Side-chain recognition between a minibinder and a TRAM domain-containing protein

The target is a TRAM domain-containing protein from Haloarculaceae, possibly one domain of it: MSMFSKFLTGMSFRSTTPTFEAGEEIEVYVTELDEESGELVAQVGETRLHFENGEADIVGCRVLAKVESFDDGEHRGRVTHRKTLSQGSF

The starting design is an 82-residue minibinder: SNEIYVIIIDVNVLGKKRRLIVVYRREDSVEDVINRAIDRMVDFFEEVLGVKLSDEILREFRRYILERIEPRLREIIAEQLQ

Here is the predicted structure of the unmutated complex.
Amino acid sequence: MSMFSKFLTGMSFRSTTPTFEAGEEIEVYVTELDEESGELVAQVGETRLHFENGEADIVGCRVLAKVESFDDGEHRGRVTHRKTLSQGSF
Amino acid sequence: SNEIYVIIIDVNVLGKKRRLIVVYRREDSVEDVINRAIDRMVDFFEEVLGVKLSDEILREFRRYILERIEPRLREIIAEQLQ
């Protein structure tokens, strides 16, 4: 049905370690609470995204996050939790 | 194995862009991984439209997505798990 193709205009797939840009909105799972920093983390392959906000009760949830900064060389970034999309593990 | 694999789907719906990150493990069935990817795309589509699709339209949309992504996802998963 061509109607759907007018709505869904872009779709591409990658399986390598992601890089991110500041300002980007992403959908990730909160994978853990990092004991050392006290921050929530989304691990995506070797990439670690630390949350600037959020309560520990969202570990295991799928969330919408905004990328605040990302270091390509270290594969590390900082994100802000925007919205919890669903409860549950990946 | 406890290794986590990643598929990143860059999606554009009506000019809205989002990167959907699908994670899976070696023991996950390929069908389940594909269905999770479809679920994320449906969720985003409904979010952009601001409505829930009817069951009938949703079934057609899920079939549309499946037909377009399944061969590619199976290829990627096979490559990652080789």

The site has two parts. The binder's first strand pairs with the target's backbone between Thr9 and Arg14, while its two helices cover target Phe4, Phe7, Met11 and Phe13. Its second strand runs alongside target Glu27, on a surface that includes Val28, Tyr29, Val44, Arg62 and Phe90. All structures and binding outcomes described here are computed predictions, and none has been measured.

Against the target, F45V makes for a worse predicted binder. Phe45, in the binder's first helix, rests against target Phe7, and with valine the complex can no longer be modelled reliably. The starting interface may depend on that aromatic contact, and the start remains the working design.

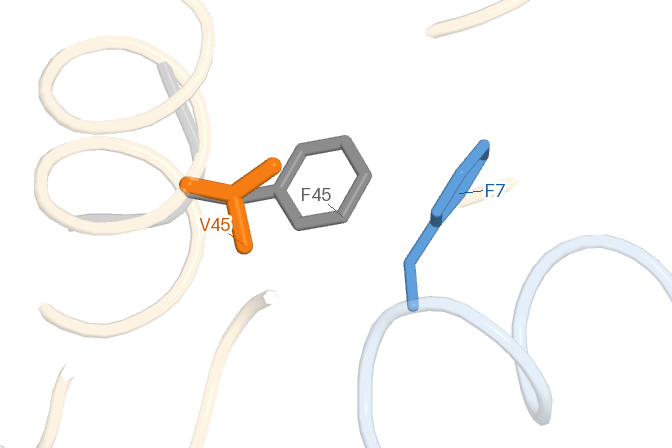
F45V laid onto the earlier design's pose near target Phe7, with the old side chain gray, the new one orange and the target blue. These views use one predicted model apiece and draw its polar contacts as dashes; the discussion ignores those that don't recur across predictions.

Think of I4W as a predicted downgrade to binding. Ile4, in a binder loop, touches target Phe90. Tryptophan may be too bulky here, although the variant's placement is too uncertain to show a cause. Isoleucine stays.

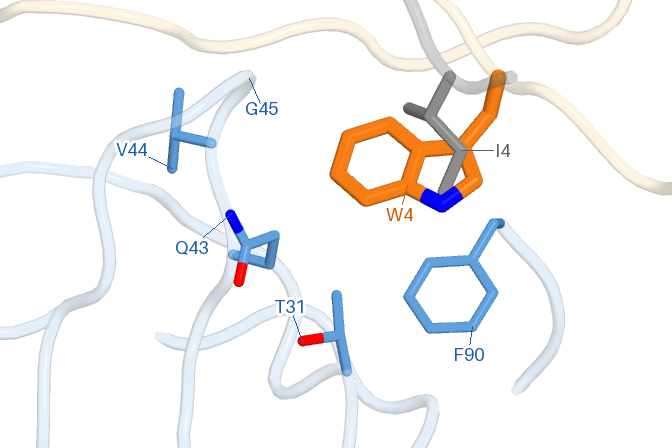
I4W with target Gln43, Val44 and Phe90.

After V6H, the binder is expected to bind far tighter. Val6, on the first strand, offers only a nonpolar contact with target Val44. Histidine keeps that contact and hydrogen-bonds to the backbone of target Ser15 and Thr16. A ring that is also polar seems well suited to this border between a hydrophobic side chain and an exposed loop backbone. This becomes the working design.

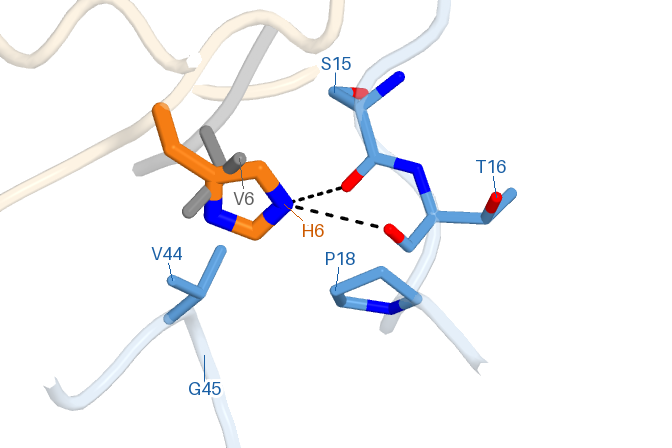
V6H with target Ser15, Thr16 and Val44.

R40F is predicted to impair binding. Arg40, in the first helix, hydrogen-bonds to target Tyr29 but lies near the like charge of target Arg62. Phenylalanine removes the repulsion and lies against both residues, yet cannot form the hydrogen bond. That loss may outweigh the relief, and the substitution is dropped.

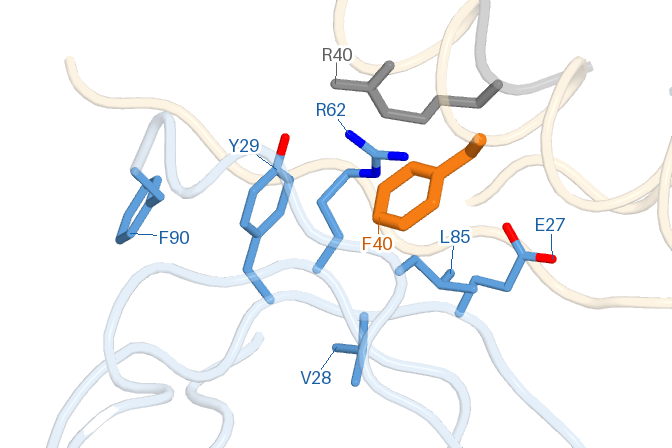
R40F with target Glu27, Tyr29, Arg62 and Leu85.

The modelled complex suggests that R40Y, versus the working design, tightens binding. Tyrosine keeps the hydrogen bond to target Tyr29 and meets Arg62 without a positive charge, although binder Asp43 loses its salt bridge to that arginine. Because tyrosine and phenylalanine differ only by a hydroxyl, hydrogen bonding is the likely distinction between them. R40Y is carried forward.

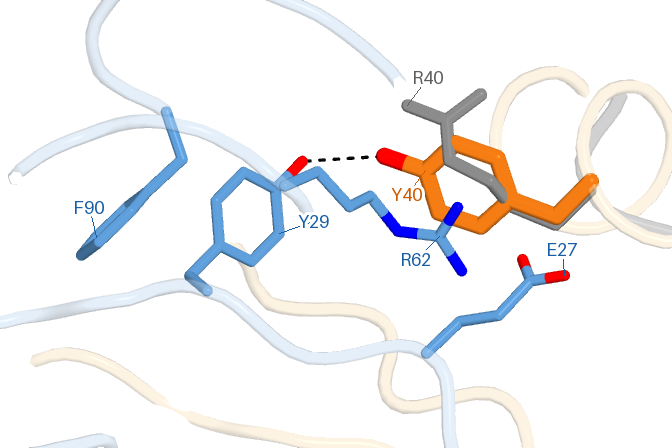
R40Y with target Tyr29 and Arg62.

What R19T+V23P produces is tighter predicted binding. On the second strand, Arg19 forms a salt bridge with target Glu24 but sits close to target Arg14. Threonine gives up the bridge and a contact with target Phe20, and hydrogen-bonds to Arg14 while preserving the strand pairing. Pro23 touches target Tyr29 and Phe90, as valine does. Relief of repulsion is a plausible cause, but neither substitution can be credited alone. Both join the working design.

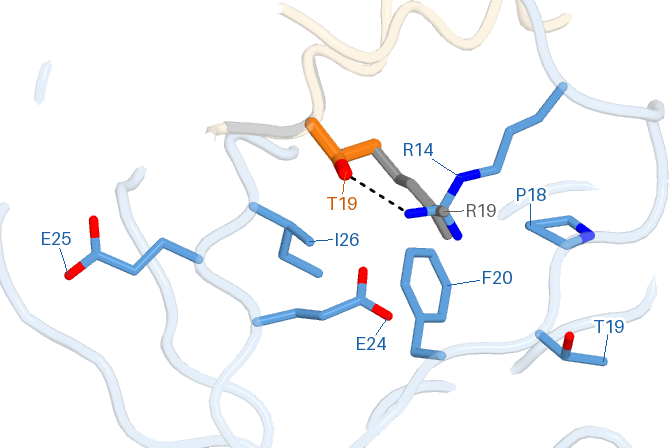
R19T with target Arg14, Phe20, Glu24 and Ile26.

Against the target, I57R makes for an essentially unchanged binder in the prediction. Ile57, in the second helix, contacts target Phe4, whereas arginine leans on neighbouring Met3. One peripheral contact appears to replace another, and the substitution is not kept.

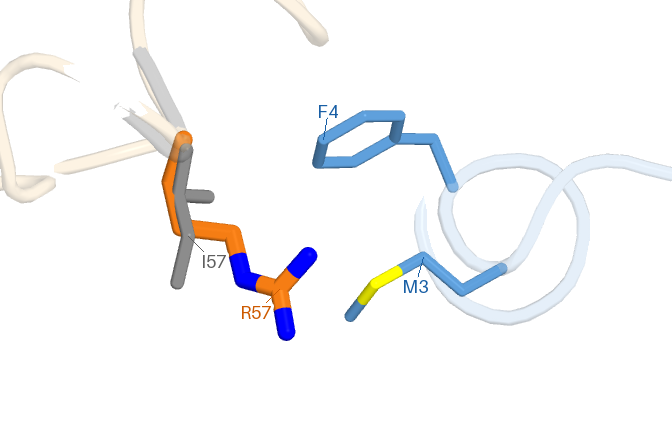
I57R with target Met3 and Phe4.

Think of G15N+R72M as neutral for predicted binding. Binder Gly15 only grazes target Thr9, and asparagine finds no lasting partner from this loop. In the second helix, methionine covers target Phe13 much as Arg72 does. The working design stays as it is.

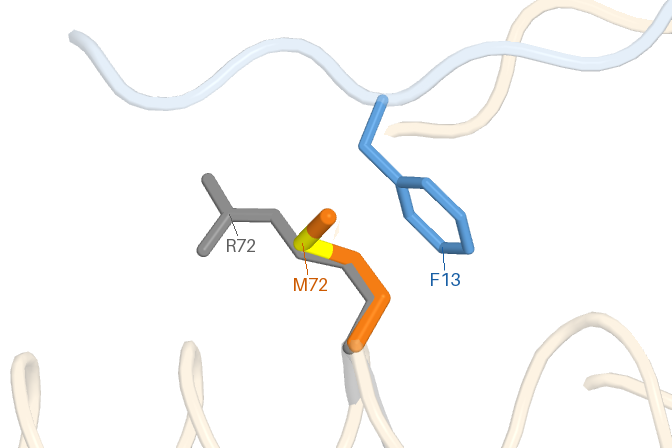
R72M with target Phe13.

After E47W, the binder is predicted to bind more loosely. Glu47, in the first helix, forms a salt bridge with target Lys83, though it also lies near target Glu27. Tryptophan makes no consistent contact in return, which suggests that the bridge is worth more than the repulsion costs. Glutamate is retained.

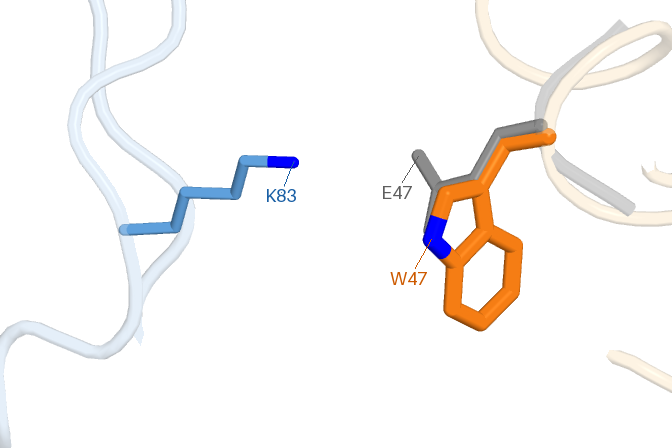
E47W with target Lys83.

I21N is predicted to impair binding severely. Ile21, on the second strand, pairs with the backbone of target Glu27 and sets its side chain against Val28 and Val44. Asparagine keeps the pairing and the Val44 contact but loses Val28. An amide probably pays heavily for shedding water in this hydrophobic patch, and the design is set aside.

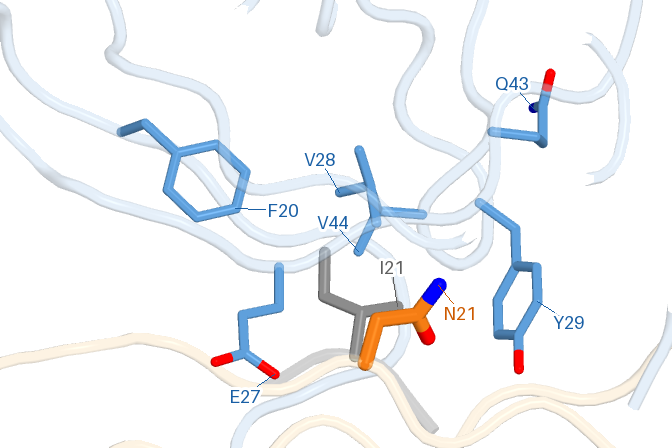
I21N with target Glu27, Val28 and Val44.

The modelled complex suggests that F45V, made on the present working design, leaves binding about the same. Valine still reaches target Phe7, and binder Phe61 gains contacts with Phe7 and Leu8. The same substitution fares worse on the starting design, so an interface strengthened elsewhere may better tolerate losing the ring. Phe45 nevertheless stays.

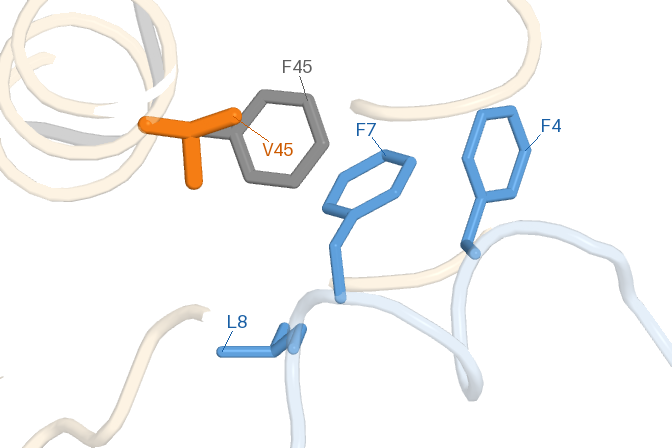
F45V with target Phe4, Phe7 and Leu8.

What N12T+Y64T produces is largely unaltered predicted binding. Binder Thr12 loses asparagine's side-chain hydrogen bond to target Thr9 but keeps the backbone bonds to Thr9 and Gly10. Binder Thr64 holds on to target Phe4 while giving up tyrosine's contacts with Ser2 and Ser5. The lost contacts appear dispensable or compensated, and the pair is not adopted.

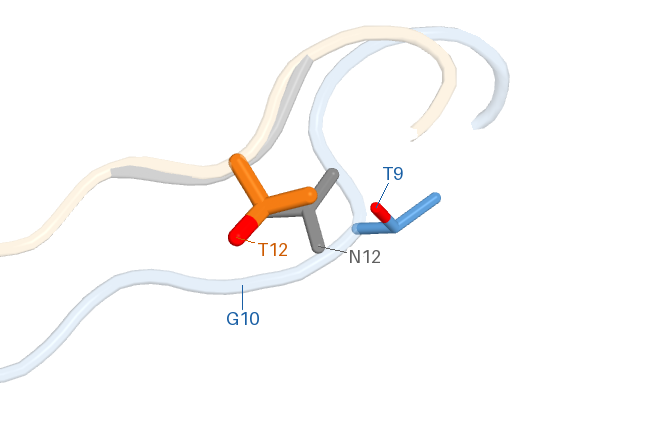
N12T with target Thr9 and Gly10.

Against the target, L14G makes for a binder of much the same expected strength. This loop residue loses its side-chain contact with target Phe7, but their backbone hydrogen bond survives and may be the more important link. The working design keeps leucine.

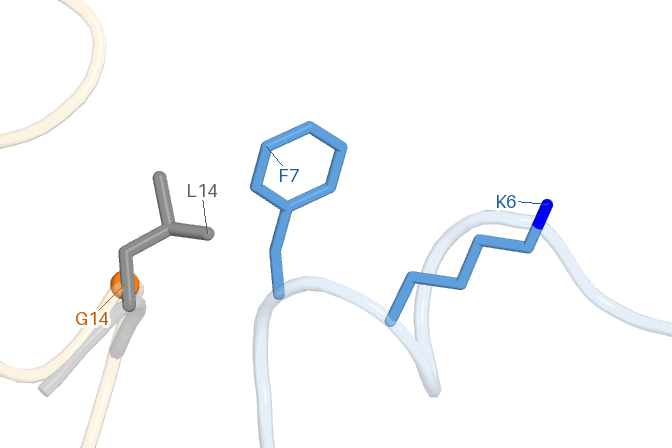
L14G with target Lys6 and Phe7.

Think of V11Y as a neutral substitution for computed binding. Val11, on the first strand, only brushes target Leu8 and Gly10. Tyrosine meets Leu8 more fully, but binder contacts with target Met11, Phe13 and Arg14 are lost elsewhere, perhaps cancelling the gain. It is not carried forward.

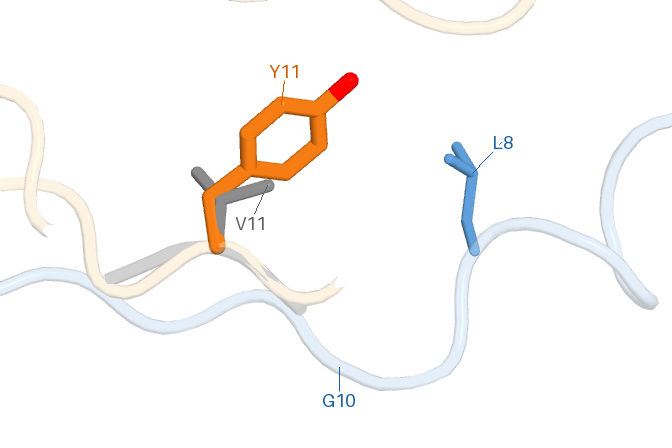
V11Y with target Leu8 and Gly10.

After L73Y, the binder is expected to bind more loosely. Both side chains reach target Phe13 from the second helix, and the contacts do not explain the difference. Leucine remains.

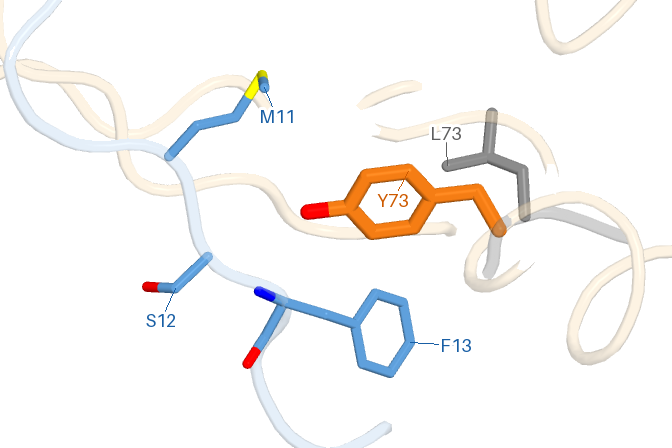
L73Y with target Met11, Ser12 and Phe13.

F44Y+F61L is predicted to make no real difference to binding. Binder position 44 hardly reaches target Glu27 with either ring, and leucine at 61 maintains the contact with target Phe4. Neither substitution is kept.

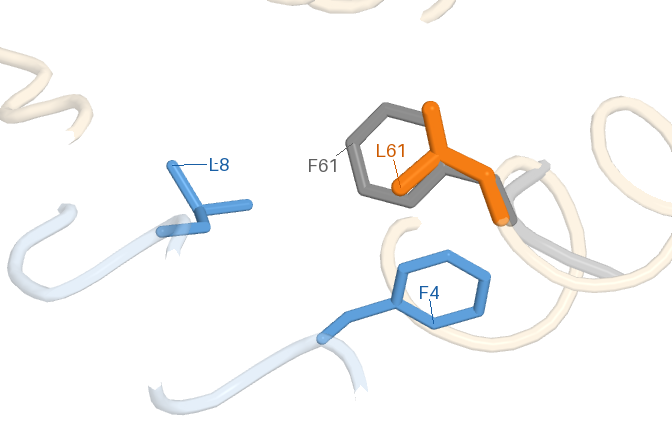
F61L with target Phe4 and Leu8.

The modelled complex suggests that R72M alone does not appreciably change binding. Methionine again lies against target Phe13, implying that binder Arg72 serves through its hydrocarbon stem more than its charge. The working design is unchanged.

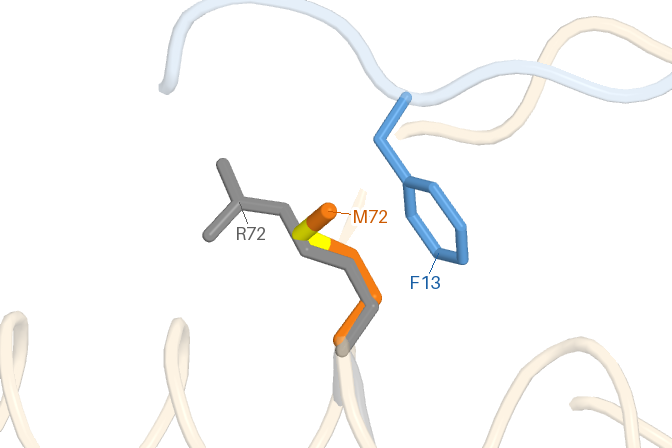
R72M beside target Phe13.

What F61L produces on its own is about the same predicted binding. Leucine still meets target Phe4, and binder Tyr64 gains a contact with target Leu8. An aliphatic side chain seems sufficient at this second-helix position, though Phe61 stays.

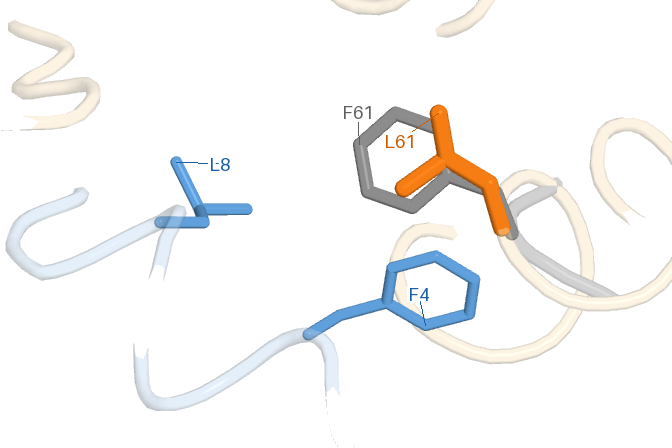
F61L beside target Phe4 and Leu8.

Against the target, D10I makes for a binder of similar predicted strength. Isoleucine forfeits the salt bridge from binder Asp10 to target Arg14, but still touches that arginine and pairs with the backbone of target Ser12. Those contacts, with small gains elsewhere, may be enough. The substitution is not adopted.

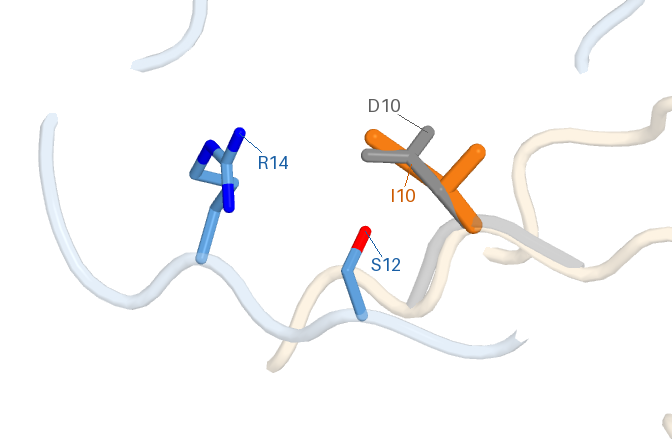
D10I with target Ser12 and Arg14.

The best design overall carries V6H+R19T+V23P+R40Y and is predicted to bind far better than the start, in a confidently modelled complex: SNEIYHIIIDVNVLGKKRTLIVPYRREDSVEDVINRAIDYMVDFFEEVLGVKLSDEILREFRRYILERIEPRLREIIAEQLQ

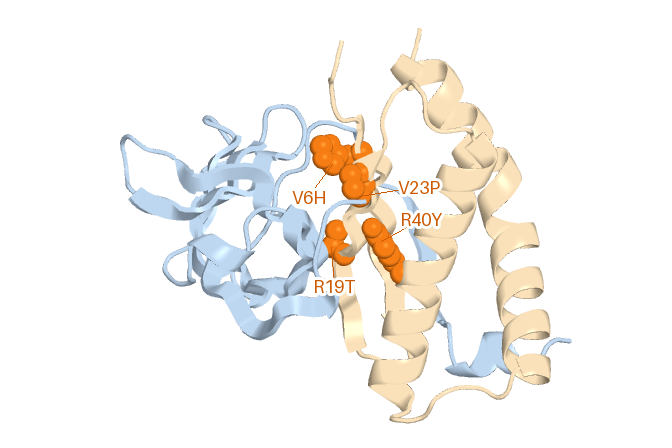
The final complex, with the target pale blue, the binder pale orange and the side chains of V6H, R19T, V23P and R40Y as orange spheres.

For this target, the predictions favor a binder that pairs both strands with the target's backbone and matches its side chains to the surface beside them. The largest effects lie around target Val44. Binder position 21 needs a hydrophobic side chain such as isoleucine, while position 6 does far better with histidine than with valine, although histidine's hydrogen bonds do not persist in the final model. Position 40 favors tyrosine, which can hydrogen-bond to target Tyr29 without repelling Arg62. Binder Thr19 and Pro23 are favored as a pair, and Glu47 is worth keeping opposite target Lys83.

Over target Phe4, Phe7 and Phe13, the predictions favor nonpolar cover but allow some freedom, accepting leucine at binder position 61, methionine at 72 and, in the improved design only, valine at 45. They disfavor an amide at 21, a ring without a hydroxyl at 40, tryptophan at 4 or 47, and tyrosine in place of Leu73.